Researcher: The target is Tum1, a probable 3-mercaptopyruvate sulfurtransferase from Schizosaccharomyces pombe: MFSVGKKISFILPIKGVLQKLKDNAQKTVLLDATWYLPTDTKNGKKEYLESRLPGAQYFDIDEAKDHKNPLPHMLPPADEFASYVGKLGIDRNTNVIIYDRKGFFSSPRVFWTFKVFGHEHVFLFPNAFNAWKTEGLELETGEPRTPKPVVYEGAKLNKDLVASFDDIVKVIESPDAAGVHIVDARAHERFLGNVPESRPGLASGHIPTSINIPFTETTAAGITAPKPEEDLEKVFSSHGLTDKSVPIITSCGSGVTASVLFAALKECGFKDVRVYDESWSGYGKRANEDSSLLATGP

The starting design is an 80-residue minibinder: DKYVRIRISGVDPELLRKFAEEVQRIAEKYGVKVEIYVDGDTIEITLRGLSEDTAEWLILELRFLAYEMGIKVEVEFRKE

Here is the predicted structure of the unmutated complex.
């Protein structure tokens, strides 16, 4: 067995999850990050209140956000992040294991959020409910457990994991000097500009120089789990992403599925990956007002 | 057979027409059959001839489309 320089995976199978839950040396908190589109009849908080993995706390992507920003799902201020997760019983030394009921859809967004604020002990648990049931373990029902609030110290935004609009502009204005890949997780037809955007004022198309990797190319069994690392590497190499030292910025509609690509890229060992948090919700308006910001087609 | 069904009501007719046009473009991309039933201000779109994997991707794309257009939709996937 050869393991020198091997990365430690943050994507845990059920054995790894159970090992951390049994570890008395470090507190572990399970987070249910289930999120559905506003147009969906399902509600993640309601489902959590009915049943959950034992002891899981709910992380509400629509509550833990920048409430002063009209764009969807923007990162909260660091002090508000700290207050929010502290109420869930999470401090800097807590292992945080994140799942969502779809499997591998909204949990990567929450994973990225923890990484952005400097929380290193954070992990993803894809396909959690099926894995739990297959292991013969019971779900928790009834009233959720009430965590004892703690103080979360040292939350500070890590600019190395977040791209701003200005970062995007620098890339498209000097593509040779930038050496950065912008990767769009949206459906191919939206990337091409072949379908109109639903909201007035958003351009149809993509960020110039960007490449399209719809996030479902990185998932298996629909969206229940990421593909194995070998298959992820094939997906990325087929799109020209072979040099793991080249900086990557992921984008999508509102930052949720861009975080799926973030997690998949990091699992494959890409060293410098950032999420463009505004994504098309912010960029598309600017591109409608300034055609130099817009590309269409392949 | 498997199908994806979308139900929409109480939506401005022009917006509904644009949504239906986009659904037809998405259906063509996936090679699926589209059946559209309209009753007053209610539309029911049924997409047939798809695998489970295609249905998962299709549902996600349709939900993103509806979200971006400000349309509340009910989407279901069924096996007859």
């Amino acid at each position: 067995m050869f393991s020198v320089g091997k990365k430690i995976s943050f994507i845990l199978p059920i054995k790894g999850v159970l090992q951390k839950l049994k570890d008395n040396a470090q507190k572990t908190v399970l987070l249910d990050a289930t999120w559905y589109l506003p147009t969906d009849t399902k509600n993640g908080k309601k489902e959590y209140l009915e049943s959950r993995l034992p002891g899981a706390q709910y992380f509400d992507i629509d509550e833990a956000k920048d409430h002063k920003n009209p764009l969807p799902h923007m990162l909260p201020p660091a002090d508000e992040f700290a207050s929010y997760v502290g109420k869930l019983g999470i401090d800097r030394n807590t292992n945080v294991i994140i799942y969502d009921r779809k499997g591998f859809f909204s949990s990567p967004r929450v994973f990225w959020t923890f990484k952005v604020f400097g929380h290193e002990h954070v992990f993803l648990f894809p396909n959690a409910f099926n894995a739990w049931k297959t292991e013969g373990l019971e779900l928790e029902t009834g009233e959720p457990r009430t965590p004892k609030p703690v103080v979360y110290e040292g939350a500070k935004l890590n600019k190395d994991l977040v791209a701003s609009f200005d970062d995007i502009v620098k890339v498209i204005e000097s593509p040779d000097a930038a050496g950065v890949h912008i990767v769009d997780a949206r459906a191919h037809e939206r990337f091409l500009g072949n379908v109109p955007e639903s909201r007035p004022g958003l351009a149809s198309g993509h960020i110039p120089t960007s490449i399209n990797i719809p996030f479902t190319e990185t998932t298996a069994a629909g969206i229940t789990a990421p593909k194995p690392e070998e298959d992820l590497e094939k997906v990325f190499s087929s799109h020209g992403l072979t040099d793991k030292s080249v900086p990557i910025i992921t984008s999508c509609g509102s930052g949720v599925t861009a975080s799926v690509l973030f997690a998949a890229l990091k699992e494959c060992g890409f060293k410098d990956v950032r999420v463009y948090d505004e994504s098309w919700s912010g960029y598309g308006k600017r591109a409608n007002e300034d055609s130099s910001l817009l590309a269409t087609g392949p | 057979d498997k199908y994806v069904r979308i139900r929409i009501s109480g939506v401005d007719p022009e917006l509904l027409r644009k949504f239906a046009e986009e659904v037809q473009r998405i259906a063509e991309k996936y090679g699926v059959k589209v059946e559209i039933y309209v009753d007053g201000d209610t539309i029911e779109i049924t997409l047939r001839g798809l695998s489970e994997d295609t249905a998962e991707w299709l549902i996600l794309e349709l939900r993103f489309l509806a979200y971006e257009m400000g349309i509340k939709v009910e989407v279901e996937f069924r096996k007859e």

What is the site like?

Modeller: The target offers hydrophobic side chains, including Tyr36, Leu37, Phe105, Phe215 and Ile223, among charged ones such as Lys102, Glu189 and Arg190. All structures here, and the effect of every swap, come from a prediction model rather than measurement. Each design is built on and compared with the best so far, called the reference.

Researcher: What do Phe64Trp and Met69Leu do in the binder's second helix?

Modeller: The starting binder has no reliable placement on the target, so its contacts are unknown. With these swaps it is just as unlikely to bind, by the model, and its position stays uncertain. The start remains the reference.

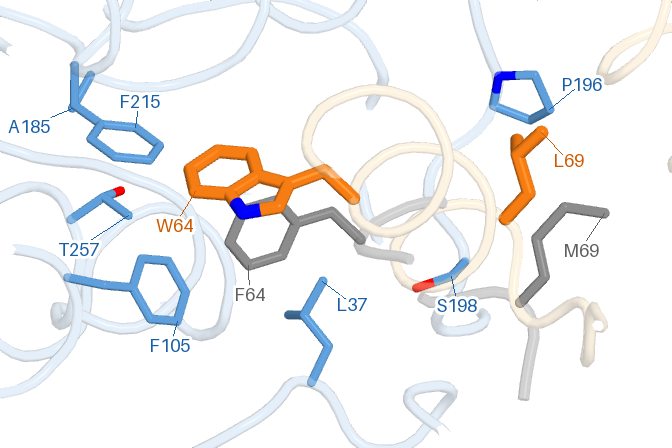
Phe64Trp and Met69Leu, with old side chains in gray, new ones in orange and target residues, including Leu37, Phe105 and Phe215, in blue. Only one of the repeated predictions is pictured each time, with dashes for its possible hydrogen bonds; a bond that most other predictions lack is treated as absent in the text.

Researcher: Suppose that pair comes with Gln24Ile in the first helix and Leu60Phe in the second?

Modeller: Again, the old residues have no dependable contacts. Predicted affinity increases, and all four swaps enter the reference, although the placement is still doubtful. Since the pair alone achieves nothing, the extra hydrophobic surface at 24 or 60 probably matters, perhaps in concert with that pair.

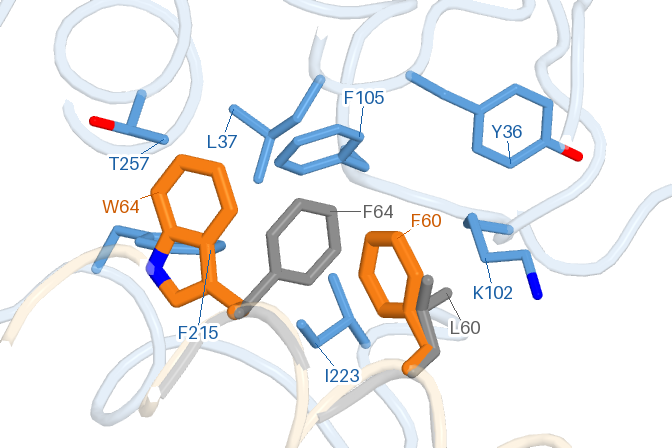
Phe64Trp and Leu60Phe near target Tyr36, Leu37, Phe105 and Phe215, with the old binder laid onto the new pose.

Researcher: What about Phe60Tyr, Trp64Val and Tyr67Leu, all in the second helix?

Modeller: What those rings touch is unresolved. This design is expected to be a weaker binder and is dropped. It has no trustworthy placement either, so blaming the lost aromatic surface is only a guess.

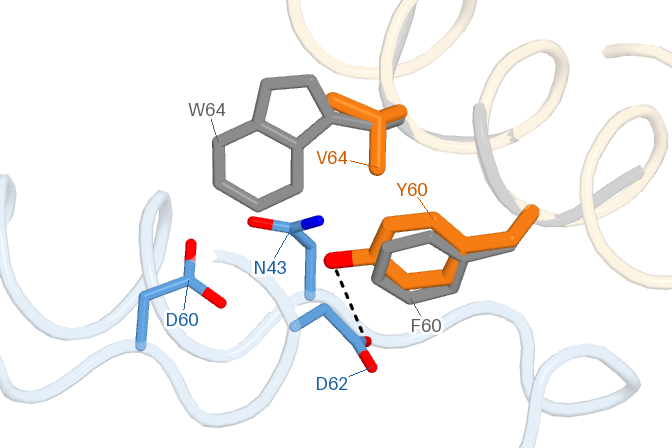
Phe60Tyr and Trp64Val with target Asn43, Asp60 and Asp62, the old binder overlaid on the new pose.

Researcher: And Glu22Met in the first helix, with Tyr67Trp in the second?

Modeller: Neither old residue has known partners. Predicted affinity stays about level, so the reference stands. With the binder's position unsettled, contacts cannot say why.

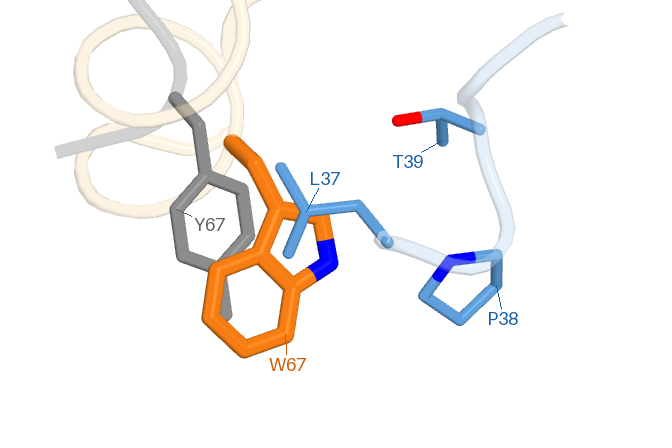
Tyr67Trp beside target Leu37, Pro38 and Thr39.

Researcher: How about Asp53Glu in the second helix and Gly70Asp in the following loop?

Modeller: Their surroundings on the target are equally unclear. The design is about as likely to bind as the reference, by the model, and neither swap is kept. The new acidic side chains leave the placement unresolved.

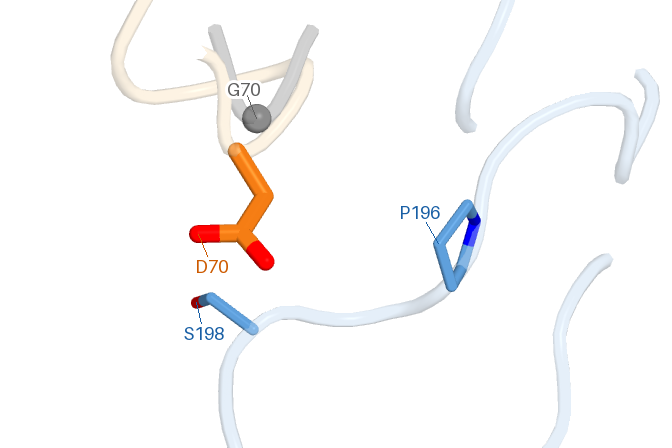
Gly70Asp with target Pro196 and Ser198.

Researcher: What does Glu22Arg do alone?

Modeller: This first-helix glutamate has no established contact. Reversing its charge is expected to reduce affinity, so Glu22 stays. Methionine seems tolerated here, hinting that arginine's arrival matters more than the acid's loss, but no reliable structure supports that.

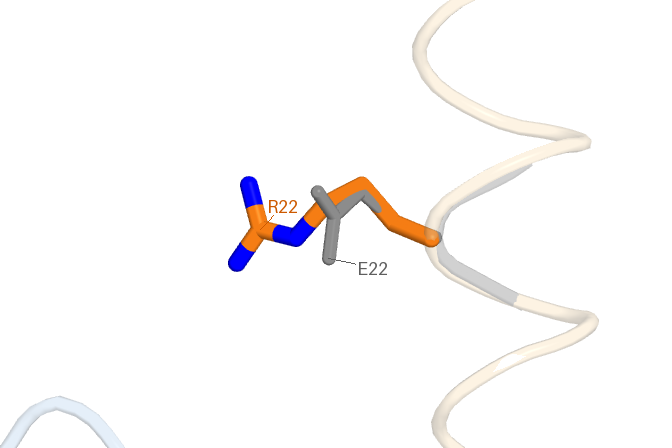
Glu22Arg, with the old binder laid onto the new pose and no target residue near enough to draw.

Researcher: Consider Val11Ile and Val32Ile in loops, Leu15Met in the first helix, Glu61Tyr in the second and Val75Ile in the fourth strand. What happens?

Modeller: None of the old residues can be placed against the target. This design is expected to be a far stronger binder and becomes the reference. It now has a definite position: Met15 lies against target Glu189 and Val195, and Tyr61 against target Thr216. The new isoleucines make no consistent target contact. The tyrosine ring may pack better than glutamate, and the isoleucines may firm up the binder's fold, but no single swap can take the credit.

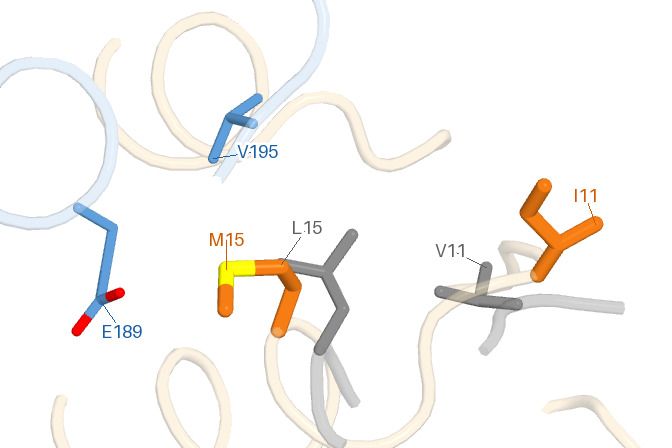
Leu15Met and Val11Ile, shown with target Glu189 and Val195.

Researcher: What about Asp53Tyr in the second helix?

Modeller: Asp53 only grazes target Asn130. Predicted affinity is essentially unchanged, and the aspartate stays. Yet Tyr53 hydrogen-bonds to target Asn127 and Thr224, resting against them and Asn130. Elsewhere, binder Glu56 gains a salt bridge to target Lys102, and binder Trp57 and Tyr61 reach target Ile223, while Trp57 leaves target Ala221. Added contacts need not mean tighter predicted binding.

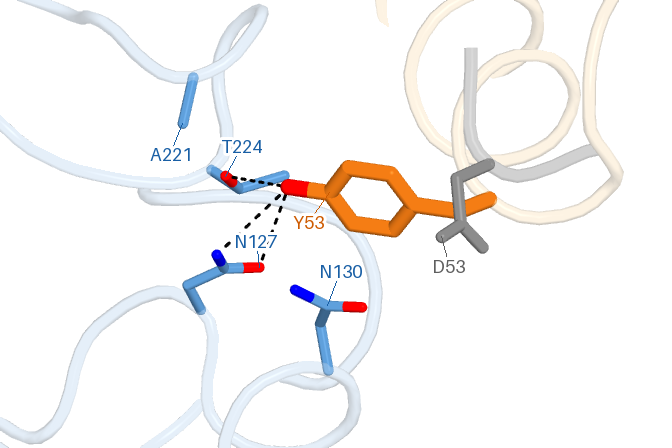
Asp53Tyr among target Asn127, Asn130, Ala221 and Thr224.

Researcher: And reverting with Ile11Val in the loop and Met15Leu in the first helix, plus Phe60Tyr in the second?

Modeller: Ile11 has no lasting target contact, Met15 meets target Glu189 and Val195, and Phe60 nestles among target Tyr36, Lys102, Phe105 and Ile223. Predicted affinity decreases, so the reference holds. Val11 and Leu15 behave like their predecessors. Tyr60 hydrogen-bonds to the backbone of target Trp35 but stops packing against Lys102, which now pairs with binder Glu56; binder Trp64 also reaches target Phe105. Burying a hydroxyl in this largely hydrophobic pocket may cost more than its bond repays, though the other swaps could contribute.

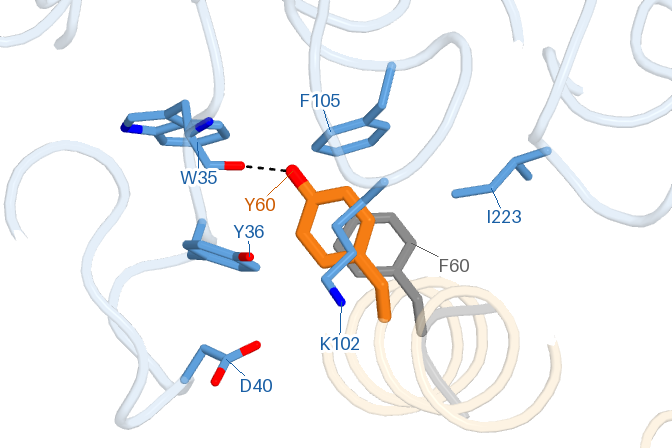
Phe60Tyr with target Trp35, Tyr36, Lys102, Phe105 and Ile223.

Researcher: What comes of Asp12Asn in a loop, with Asp53Trp in the second helix?

Modeller: The aspartates just brush target Asn194 and Asn130, respectively. The result is less likely to bind, by the model, and is set aside. Asn12 remains marginal, while Trp53 lies against target Asn130 and Thr224. Binder Glu56 and Trp64 again pick up target Lys102 and Phe105, but binder Tyr67 loses target Thr39. Tyrosine is tolerated at 53, so perhaps the larger indole shifts the helix, or the charge at 12 matters.

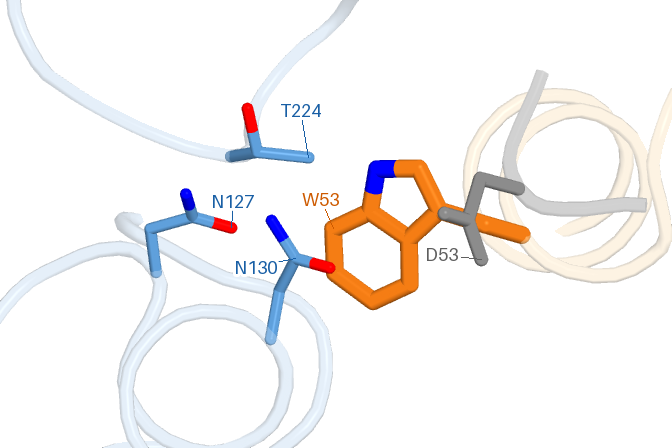
Asp53Trp near target Asn127, Asn130 and Thr224.

Researcher: How does Met15Leu fare with Asp41Gly in a loop and Thr42Lys in the third strand?

Modeller: Of the old residues, only Met15 consistently touches the target, at Glu189 and Val195. The swaps are expected to leave affinity much the same, and are not adopted. Leu15 keeps those partners, suggesting either hydrophobic side chain serves. New contacts from binder Trp64 to target Phe105 and binder Tyr67 to target Pro38 bring no evident benefit.

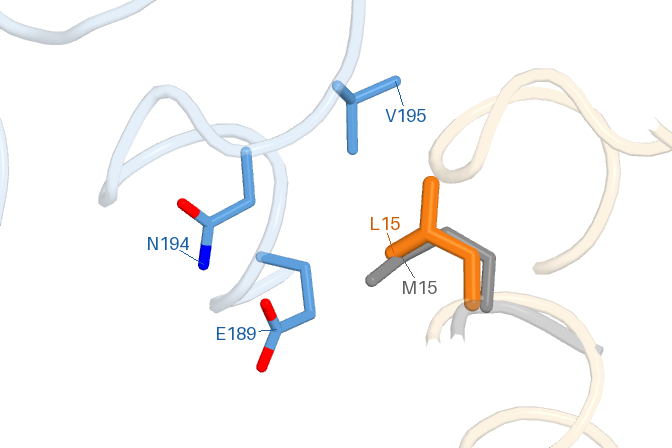
Met15Leu beside target Glu189, Asn194 and Val195.

Researcher: What about Trp57Asn alone, in the second helix?

Modeller: Trp57 covers a target loop at Ala221, Gly222 and Thr224. The swap is expected to reduce affinity, so tryptophan stays. Asn57 hydrogen-bonds to target Thr224 and the Ala221 backbone, still touching Ala221 but losing Gly222. Binder Trp64 and Tyr67 gain target Arg186 and Pro38, respectively. Small polar contacts apparently cannot replace a broad ring lying over this loop.

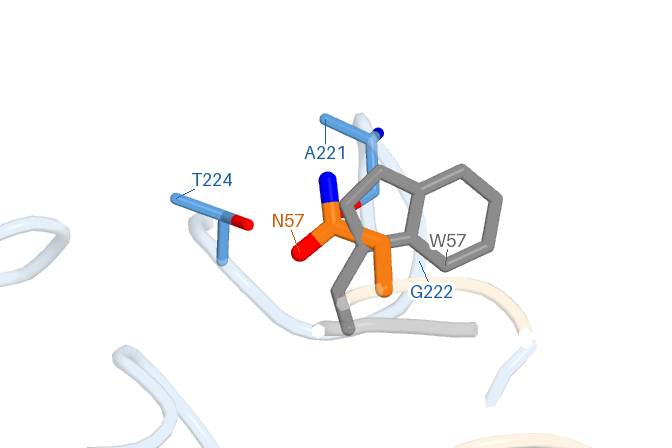
Trp57Asn with target Ala221, Gly222 and Thr224.

Researcher: Suppose Met15Leu and Asp41Gly come with Lys33Glu in the second strand and Leu69Met in the second helix?

Modeller: Met15 rests on target Glu189 and Val195, and Leu69 on that same glutamate; Lys33 and Asp41 have no regular target partner. The combination is expected to enhance affinity and becomes the reference. Leu15 and Met69 keep the same partners, and Glu33 and Gly41 gain none, so contacts do not explain it. Because Met15Leu and Asp41Gly make little difference alongside Thr42Lys, Lys33Glu or Leu69Met may be responsible, but neither is isolated.

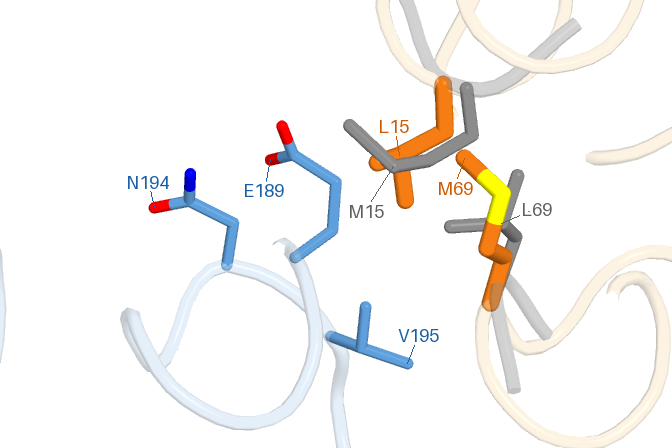
Met15Leu and Leu69Met near target Glu189, Asn194 and Val195.

Researcher: And Trp57Phe?

Modeller: This second-helix tryptophan still spans target Ala221, Gly222 and Thr224. Predicted affinity decreases slightly, and the reference is retained. Phe57 reaches only target Gly222. Together with the asparagine result, this suggests that a ring helps and a larger ring covers the loop better.

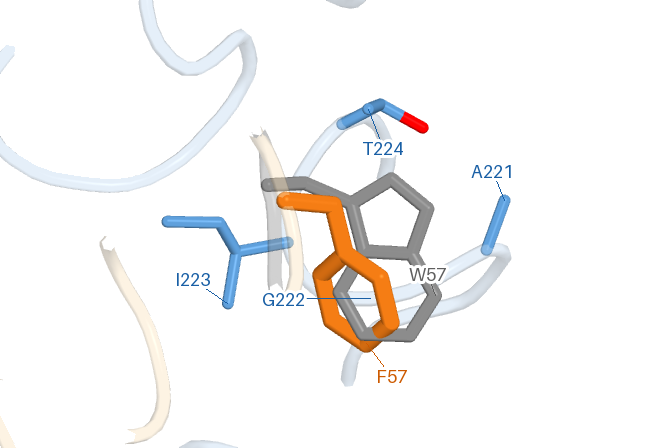
Trp57Phe beside target Ala221, Gly222, Ile223 and Thr224.

Researcher: Which design is best overall?

Modeller: The current reference, which has a confidently modelled interface and is expected to be a far stronger binder than the start. It carries Val11Ile, Gln24Ile, Val32Ile, Lys33Glu, Asp41Gly, Leu60Phe, Glu61Tyr, Phe64Trp and Val75Ile.

Its sequence is: DKYVRIRISGIDPELLRKFAEEVIRIAEKYGIEVEIYVDGGTIEITLRGLSEDTAEWLIFYLRWLAYEMGIKVEIEFRKE

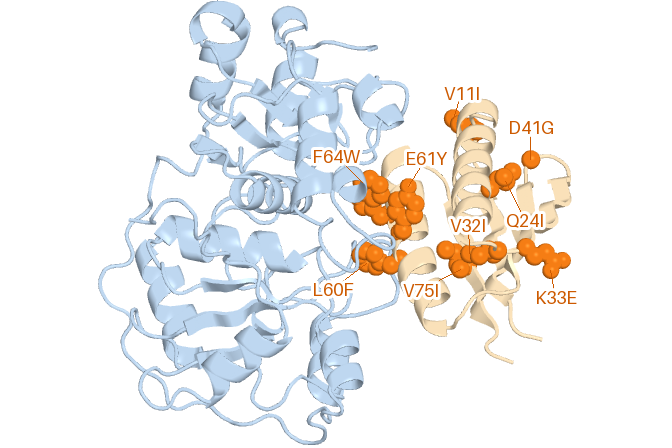
The whole final complex, with the target pale blue, the binder pale orange and side chains that differ from the start as orange spheres.

Researcher: So what does this target want from a binder?

Modeller: The predictions favor an aromatic face on the binder's second helix. Trp57 covers the target loop around Gly222, and Phe60 sits among target Tyr36, Lys102, Phe105 and Ile223. Tyr61 meets target Thr216, Trp64 lies against target Leu37, Ala187, Phe215 and Thr216, and Tyr67 rests on target Leu37 and Thr39. Of these, only position 57 has its preference shown by single swaps.

Beside that face, the modelled charges are complementary: binder Glu68 forms a salt bridge with target Arg190 and a hydrogen bond to the target's Ala187 backbone, while binder Lys18 pairs with target Glu189. Neither binder residue is varied here. Leucine or methionine at binder positions 15 and 69 supplies packing around that target glutamate.

The predictions argue against shrinking binder Trp57 or placing arginine at 22 and, less certainly, against a hydroxyl at 60, tryptophan at 53 or aliphatic replacements at 64 and 67. They favor keeping broad ring packing over trading it for hydrogen bonds.